# An antibody Fv against a Deferribacter DUF3783 domain-containing protein

Target, the DUF3783 domain-containing protein from Deferribacter: MSGKKVLACGLDGEQKDLLMDLCSQKGFDYIFAYRNQDDLLIKDILNGAGNFEKGDIHSEVLIMFAGAEQNEIIDFIESYKKVDLPKPLFCMVTEHNLNWSLKELLDHLVKEREEVKRYMQNRNNNK

Starting Fv, numbered sequentially along its heavy (H:) and light (L:) chains: VH: QVQLQESGPELVKPGASVKISCKASGYTFTDGDISWVKQSNGKSLEWIGIIYPLTGDTNYNQKFKGKATLTVDQASSTAYMQLNSLTSEDSAVYYCVRRETKGNFVDYWGQGTTLTVSS VL: DIVLTQSPSSIYASLGERVTLTCKASQDVGVALNWFQQKPGKSPKTLIYRASSLADGVPSRFSGGGSGQDYSLTISSLEFEDIGIYYCLQRYYRPLTFGGGTRLEIK

Co-folded model of the target and the binder:
């Protein structure tokens, strides 16, 4: 198994189909996670642990890369931007975030996005 | 019952701006997205862009960057499209279109807003 | 941009006739192709989504098929209410793009 994988949240229906097709084109495996997995660790979800039944869909869209090289991730992201999919929270697996729960990861990424927005607004206000 | 009610027809002069509204009902406004479509000459269809009501994020067809601005008001479940620097080429029928992100894939179209740009 | 080429541009057919419309995509759009109908003076209505799935309330005489780059819409037995323009729409790549339409008339 090549080991390169996408963990995705927040996509369902046609959007899930589009992501699966993009993953196939780029040679990525995929795992979709749902709100009933919020308390599971990222490492456990990536290893197939958890619920095989579809749960409630997250309001935030997550695309998390595991086992891929930087050039593969960049290529995936550039292709993703061309597909009819919502703008996601992108991240990579690290030795640290593997030990976070799914909810902790999402909360962290949302906080980071809000911090970046505030920084960009302050820059624009100082022009 | 999903419904998209657009604002009424507009007759405007070249150079003006117009803001078209699209009030959504019959579903949770943040559970989908809203696209806008231009229909010219009663046939030719062009996608203008999309807005995600949950986040306010937008994506525009390059042809309409600078022409169209998409916004939402979550409190009123209303999407807006502003068209700037109007010319006769902007005369068309404009539709808002809802795409469901959770459930079936059926598009729901508003009734359309006729825009006439005339000197 | 993905070009969708519909053919024929116009169809004149008799009541009860089987009618087939085609839509060819300039590149692979998988199952992300919808068909919709626009009757004169009306807003568009979805007939088929995901290339072959029938939308709620659409008569079973309508069917869709194909994948990749080649798609079709079939009306098994034409009725008067089927007059209008039929469009395909690809929903894979941005910008979303439409076919030029096929006008359907009854002889």
């Amino acid at each position: 198994m090549s080991g390169k994988k996408v963990l995705a949240c927040g996509l369902d229906g046609e959007q899930k189909d589009l992501l699966m097709d993009l993953c196939s084109q780029k040679g990525f495996d995929y795992i979709f996670a749902y709100r009933n997995q919020d308390d599971l660790l990222i490492k456990d979800i990536l290893n197939g642990a958890g619920n095989f039944e579809k749960g409630d869909i997250h309001s935030e869209v997550l695309i998390m890369f595991a086992g891929a090289e930087q050039n593969e991730i960049i290529d995936f992201i550039e292709s993703y931007k061309k597909v009819d999919l919502p703008k996601p929270l992108f991240c990579m697996v690290t030795e640290h975030n593997l030990n976070w729960s799914l909810k902790e990861l999402l909360d962290h990424l949302v906080k980071e996005r809000e911090e970046v927005k505030r920084y960009m607004q302050n820059r624009n206000n100082n022009k | 019952q999903v419904q998209l009610q657009e604002s009424g027809p507009e007759l405007v002069k070249p150079g003006a701006s117009v803001k078209i509204s699209c009030k959504a009902s019959g579903y949770t406004f943040t559970d989908g997205d809203i696209s806008w479509v231009k229909q010219s000459n009663g046939k030719s269809l062009e996608w203008i862009g999309i807005i995600y009501p949950l986040t306010g994020d937008t994506n525009y067809n390059q042809k309409f960057k600078g022409k169209a601005t998409l916004t939402v008001d979550q409190a009123s479940s209303t999407a807006y499209m502003q068209l700037n620097s109007l010319t006769s080429e902007d005369s068309a029928v404009y539709y808002c279109v809802r795409r469901e992100t959770k459930g079936n894939f059926v598009d729901y179209w508003g009734q359309g807003t006729t825009l006439t740009v005339s000197s | 941009d993905i070009v969708l080429t519909q053919s024929p541009s116009s169809i004149y057919a008799s009541l009860g006739e089987r009618v087939t419309l085609t839509c060819k995509a300039s590149q692979d759009v998988g199952v992300a192709l919808n068909w919709f109908q626009q009757k004169p003076g009306k807003s568009p209505k979805t007939l088929i989504y995901r290339a072959s799935s029938l939308a709620d309330g659409v008569p079973s005489r309508f069917s869709g098929g194909g994948s990749g780059q080649d798609y079709s819409l079939t009306i098994s037995s034409l009725e008067f209410e089927d007059i209008g323009i039929y469009y395909c729409l690809q929903r894979y790549y941005r910008p979303l793009t439409f076919g030029g339409g096929t006008r359907l008339e009854i002889k």

Every structure and binding outcome described here was predicted by computation, and none was measured.

## The contacts around the target's Asp84

Trial 1 put asparagine in place of H:Tyr52 and histidine in place of L:Arg91. Benchmarked against the starting design, the first incumbent, the variant ranked far lower for predicted binding. The tyrosine had rested against the target's Pro86, and the arginine had formed a salt bridge with Glu14 (unprefixed residues belong to the target). No reliable pose emerged, but a small amide and a mostly neutral histidine were plausibly poor substitutes for a broad ring and a long cation.

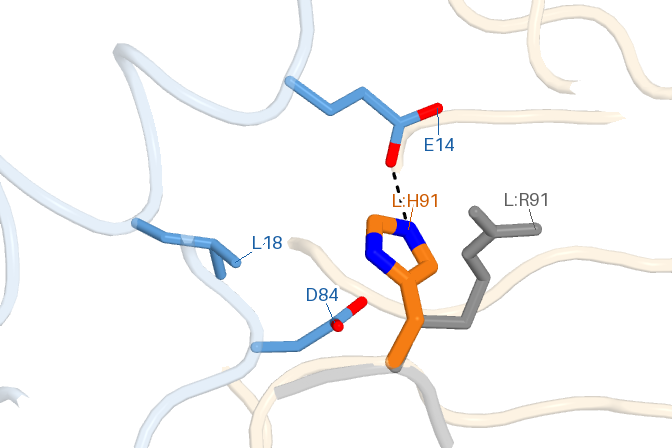
Histidine in place of L:Arg91 near Glu14, Leu18 and Asp84, with the old side chain gray, the new one orange and target residues blue. Dashes in these pictures mark polar contacts in a single prediction; only those that persist from model to model count as bonds in the text.

Trial 2 introduced lysine in place of H:Arg99 and methionine in place of L:Arg94. Predicted affinity decreased sharply. Both arginines had formed salt bridges with Asp84, and L:Arg94 had also hydrogen-bonded to the backbones of Lys82 and Leu85. The variant could not be placed with confidence. Lysine kept the charge, but neither replacement offered arginine's flat, paired hydrogen-bond donors, which suit a carboxylate.

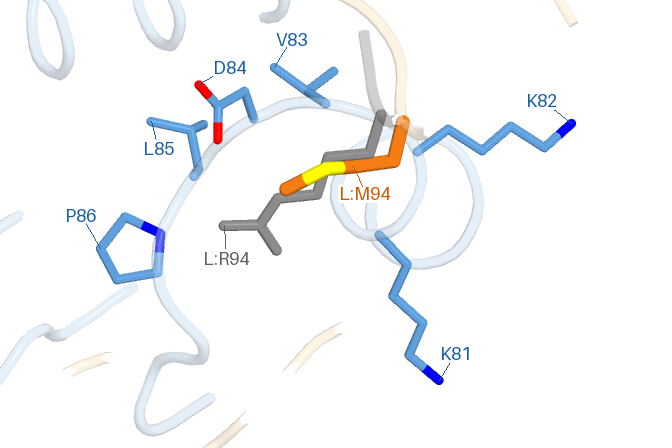
Methionine in place of L:Arg94, beside target residues Lys81 to Pro86.

With histidine in place of L:Tyr93 and valine in place of L:Arg94, the binder in trial 3 was expected to bind less readily. The tyrosine had lain against Lys82 and Val83. The new geometry was uncertain, although histidine offered less surface and valine's side chain could not hydrogen-bond to Asp84.

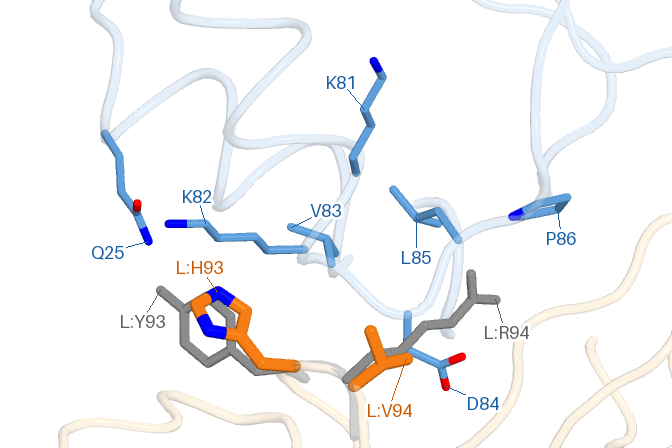
Histidine in place of L:Tyr93 and valine in place of L:Arg94, near Lys82, Val83 and Asp84.

In trial 4, serine in place of L:Tyr92 and arginine in place of L:Tyr93 were predicted to be unfavorable. L:Tyr92 had covered Leu18, Asp21 and Val83, hydrogen-bonded to Asp21 and Gln25, and paired its backbone with that of Asp84. With no dependable model, lost covering surface and a new positive charge near Lys82 remained only possible causes.

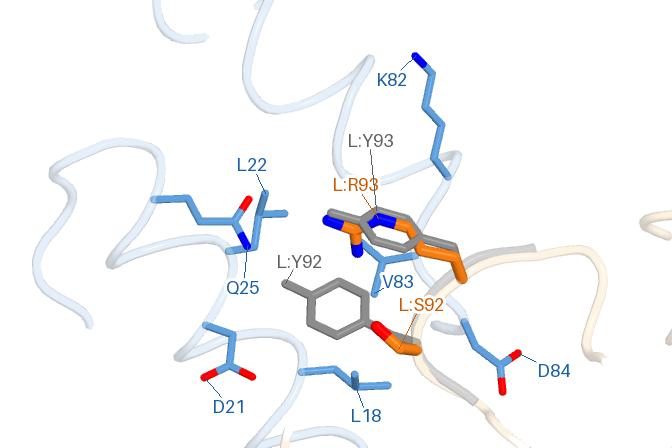
Serine in place of L:Tyr92 and arginine in place of L:Tyr93, near Leu18, Asp21 and Lys82.

Trial 5 placed tryptophan in place of H:Leu54 and tyrosine in place of H:Arg99. Much predicted affinity was lost. The leucine had touched Ser59, and the arginine had paired with Asp84. The variant's position was unresolved, so crowding by tryptophan could not be distinguished from loss of the charge.

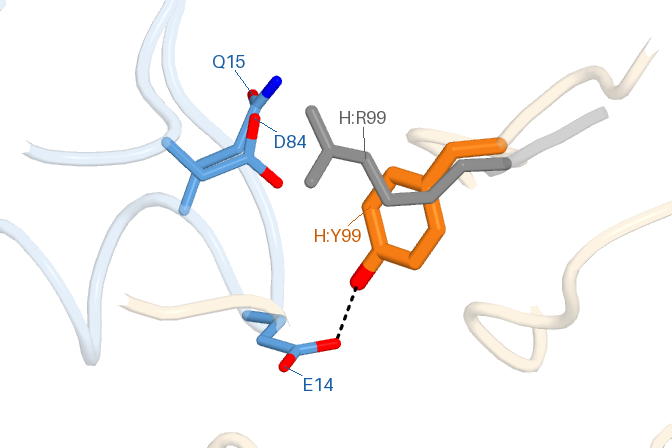
Tyrosine in place of H:Arg99, with Glu14, Gln15 and Asp84.

Trial 6 combined threonine in place of L:Ala51 with tyrosine in place of L:Arg94. Predicted affinity increased greatly, and both edits passed into the new incumbent. Position L:51 made no steady contact before or after. L:Tyr94 kept the backbone hydrogen bond to Lys82 and the packing against Val83 and Asp84, but exchanged the Asp84 salt bridge for a hydrogen bond and gave up the bond to Leu85.

Elsewhere, H:Asp57 met Lys87, H:Phe105 met Asp12 and L:Val31 met Asp17, while L:Arg91 lost its bridge to Glu14. A rigid ring able to donate a hydrogen bond may have suited this lysine-flanked loop better than another cation, though the two edits were never separated.

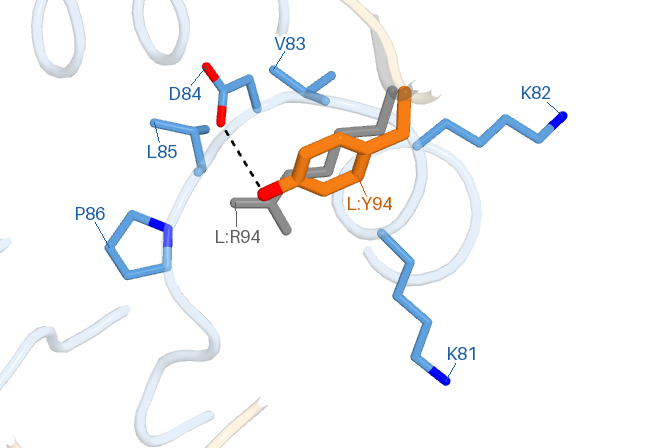
Tyrosine in place of L:Arg94, beside Lys82, Val83, Asp84 and Leu85.

## The target's Glu14–Gln25 helix and neighboring loops

Trial 7 used arginine in place of H:Phe105 and threonine in place of L:Tyr92. The variant ranked about equally with the incumbent for predicted binding. The phenylalanine had spanned Asp12 to Gln15, whereas the arginine found no lasting partner. L:Thr92 retained Leu18 and the backbone bond to Asp84 but lost Asp21 and Val83, and L:Tyr93 left Lys82. A new salt bridge from H:Arg99 to Glu14 may have compensated. Neither edit was kept.

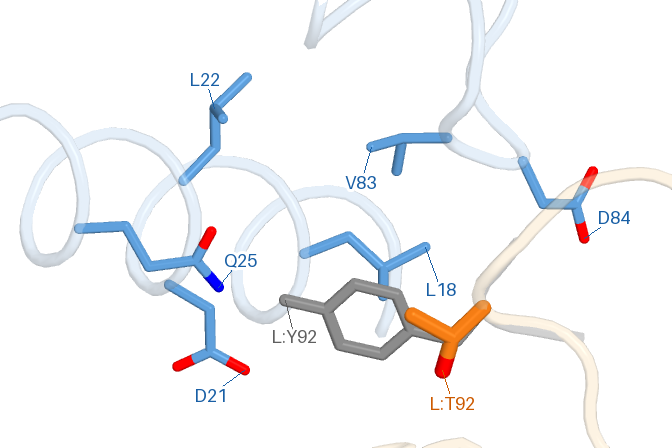
Threonine in place of L:Tyr92, near Leu18, Asp21, Val83 and Asp84.

Trial 8 paired tyrosine in place of H:Phe105 with tryptophan in place of L:Tyr94. Computed affinity roughly matched the incumbent's, and the incumbent stayed. H:Tyr105 preserved the ring's contacts and added hydrogen bonds to Gln15 and the Asp12 backbone. L:Trp94 kept the bonds to Lys82 and Asp84 but no longer touched Val83. Added hydrogen bonds often bring little, because their partners must first give up water.

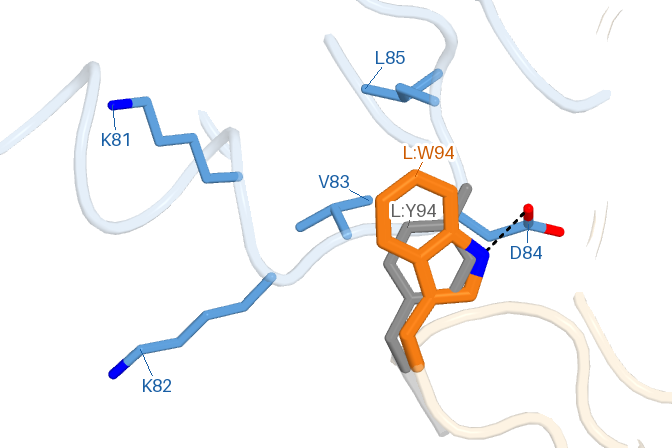
Tryptophan in place of L:Tyr94, beside Lys82, Val83 and Asp84.

Given serine in place of H:Asn59 and phenylalanine in place of L:Tyr92, the binder in trial 9 was predicted to bind less readily. The asparagine had only grazed Lys81, and the serine made no consistent contact. L:Phe92 kept the packing and backbone bond but lacked the hydrogen bond to Asp21. Threonine had shed that bond without a net penalty, so the contacts did not clearly explain the decline.

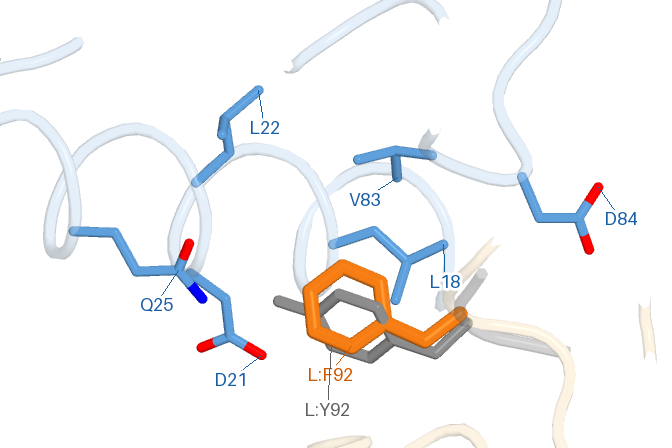
Phenylalanine in place of L:Tyr92, near Leu18, Asp21 and Gln25.

In trial 10, methionine in place of L:Tyr92 and tryptophan in place of L:Tyr94 had essentially no predicted effect, and were not retained. The methionine kept Leu18, Asp21 and the backbone bond to Asp84, losing Val83 and the Asp21 hydrogen bond. The tryptophan reproduced the tyrosine's contacts, suggesting that either hydrogen-bonding ring could serve at L:94.

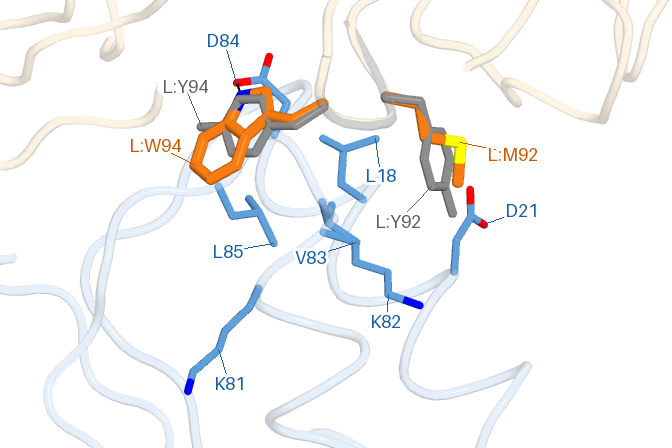
Methionine in place of L:Tyr92 and tryptophan in place of L:Tyr94, with Leu18, Asp21, Lys82 and Asp84.

Trial 11 brought tyrosine in place of L:Arg50 and phenylalanine in place of L:Tyr92. A large part of the predicted affinity was lost. The arginine had touched Gly13 and Glu14 and formed a salt bridge with Asp17; the tyrosine reached only Glu14. L:Val31 also left Asp17, while H:Gly103 gained a backbone hydrogen bond to Asp12. L:Phe92 behaved as in trial 9, so the steeper fall suggested that this acidic helix favored a cation at L:50.

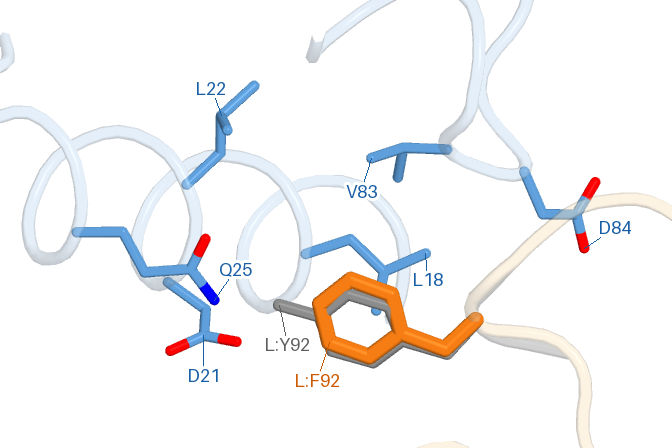
Phenylalanine in place of L:Tyr92, with Leu18, Asp21, Val83 and Asp84.

With arginine in place of L:Tyr92 and histidine in place of L:Leu96 in trial 12, predicted affinity held roughly level, leaving the incumbent unchanged. L:Arg92 retained only Leu18 and the backbone bond to Asp84. The histidine touched Asp84 as the leucine had and added a hydrogen bond to it, while L:Tyr94 gained one to the Leu85 backbone. These perhaps offset the loss of a salt bridge from L:Arg91 to Asp84, and of contacts from L:Val31 to Asp17 and L:Tyr93 to Lys82.

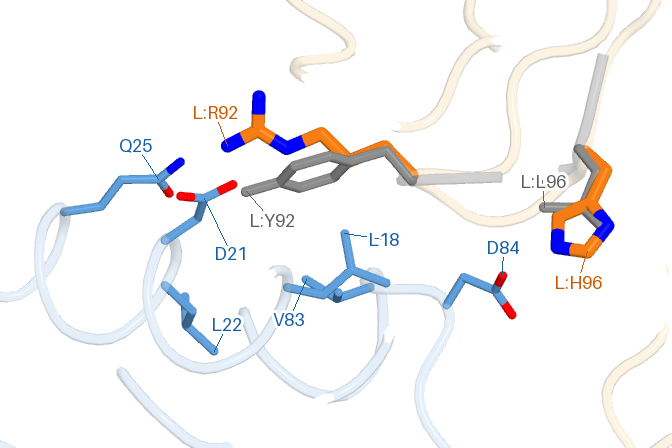
Arginine in place of L:Tyr92 and histidine in place of L:Leu96, with Leu18, Asp21 and Asp84.

## Around the target's Pro86, Gln15 and Glu60

Trial 13 tested isoleucine in place of H:Tyr52 and tyrosine in place of L:Leu96. The variant ranked far below the incumbent for predicted binding. The original residues had met Pro86 and Asp84, respectively, and modelling gave no trustworthy new arrangement. Aromatic rings stack well on proline, and both variants lacking H:Tyr52 fared badly, but a larger residue at L:96 might also have crowded Asp84.

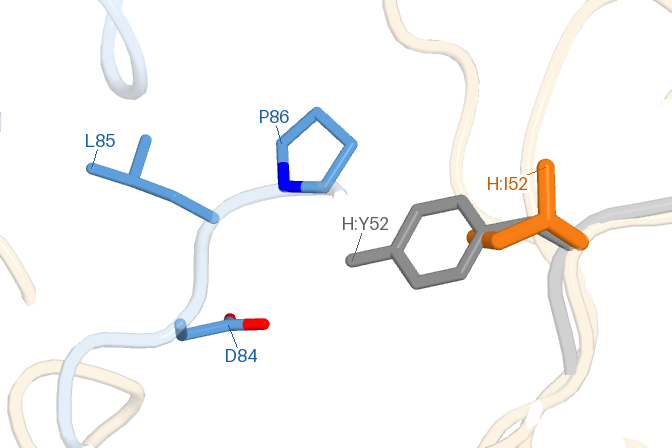
Isoleucine in place of H:Tyr52 near Asp84, Leu85 and Pro86, with the variant laid onto the earlier design's pose.

Trial 14 introduced glutamate in place of H:Asp33 and proline in place of H:Asp107. Predicted affinity increased, and this variant became the incumbent. Neither aspartate had made a steady contact, nor did the proline, but the glutamate hydrogen-bonded to Gln15, plausibly because it was one carbon longer. H:Tyr52 gained a hydrogen bond to the Leu85 backbone, H:Leu54 reached Glu60 and H:Glu100 met Gln15, while H:Phe105 left Glu14. The proline may also have contributed by stiffening its loop.

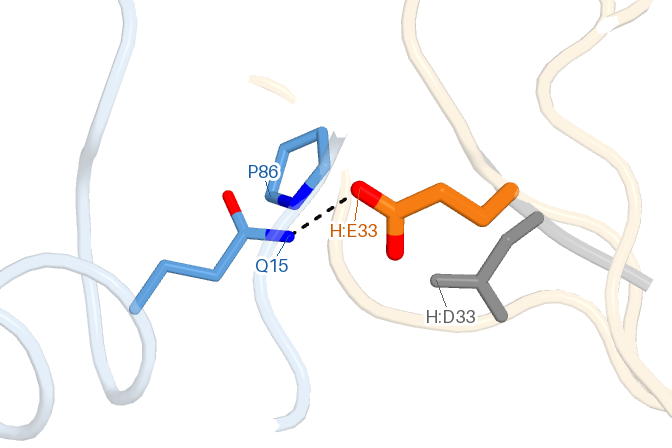
Glutamate in place of H:Asp33, with Gln15 and Pro86.

With tryptophan in place of H:Leu54 and leucine in place of L:Arg91, the binder in trial 15 was expected to bind far less readily. H:Leu54 had fitted against Ser59 and Glu60. L:Arg91 had by then formed salt bridges with both Glu14 and Asp84, touched Leu18 and hydrogen-bonded to the Asp84 backbone. No credible pose was found. Leucine could not balance those two carboxylates, although the tryptophan, also present in trial 5, might have shared the blame.

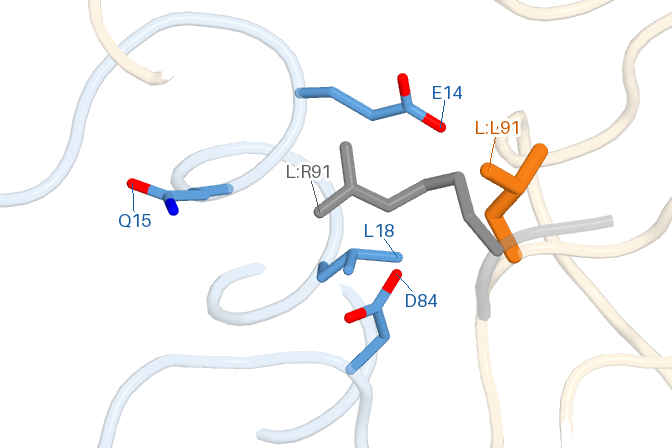
Leucine in place of L:Arg91, with Glu14, Gln15, Leu18 and Asp84.

## What the target wanted from a binder

The best design came from trial 14 and carried H:Glu33, H:Pro107, L:Thr51 and L:Tyr94. It ranked far above the start for predicted binding, with moderate confidence in its modelled interface.

Final sequence: VH: QVQLQESGPELVKPGASVKISCKASGYTFTDGEISWVKQSNGKSLEWIGIIYPLTGDTNYNQKFKGKATLTVDQASSTAYMQLNSLTSEDSAVYYCVRRETKGNFVPYWGQGTTLTVSS VL: DIVLTQSPSSIYASLGERVTLTCKASQDVGVALNWFQQKPGKSPKTLIYRTSSLADGVPSRFSGGGSGQDYSLTISSLEFEDIGIYYCLQRYYYPLTFGGGTRLEIK

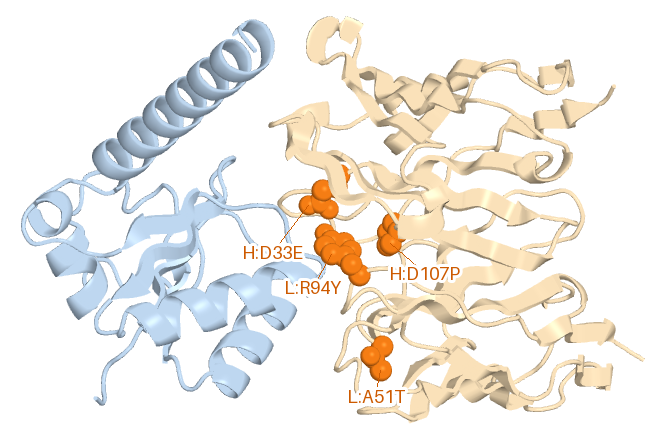
The final complex, with the target pale blue, the binder pale orange and side chains that differ from the start as orange spheres.

Because edits always came in pairs, preferences at single positions remained inferences. The predictions favored arginines facing the target's carboxylates: L:Arg91 between Glu14 and Asp84, H:Arg99 at Asp84, and L:Arg50 at Asp17. Along Lys82 to Pro86 they favored aromatic rings, with tyrosine at H:52 and L:93, and tyrosine or tryptophan hydrogen-bonding to Asp84 from L:94. They also favored glutamate at H:33, within reach of Gln15.

Backbone hydrogen bonds from L:92 to Asp84 and from L:94 to Lys82 persisted across different side chains. H:105 appeared tolerant, and L:92 accepted threonine, methionine or arginine, though variants with serine or phenylalanine there ranked lower. The predictions argued against replacing the three arginines, removing the ring at H:52 or L:93, placing methionine or valine at L:94, or adding bulk at H:54 or, less certainly, L:96.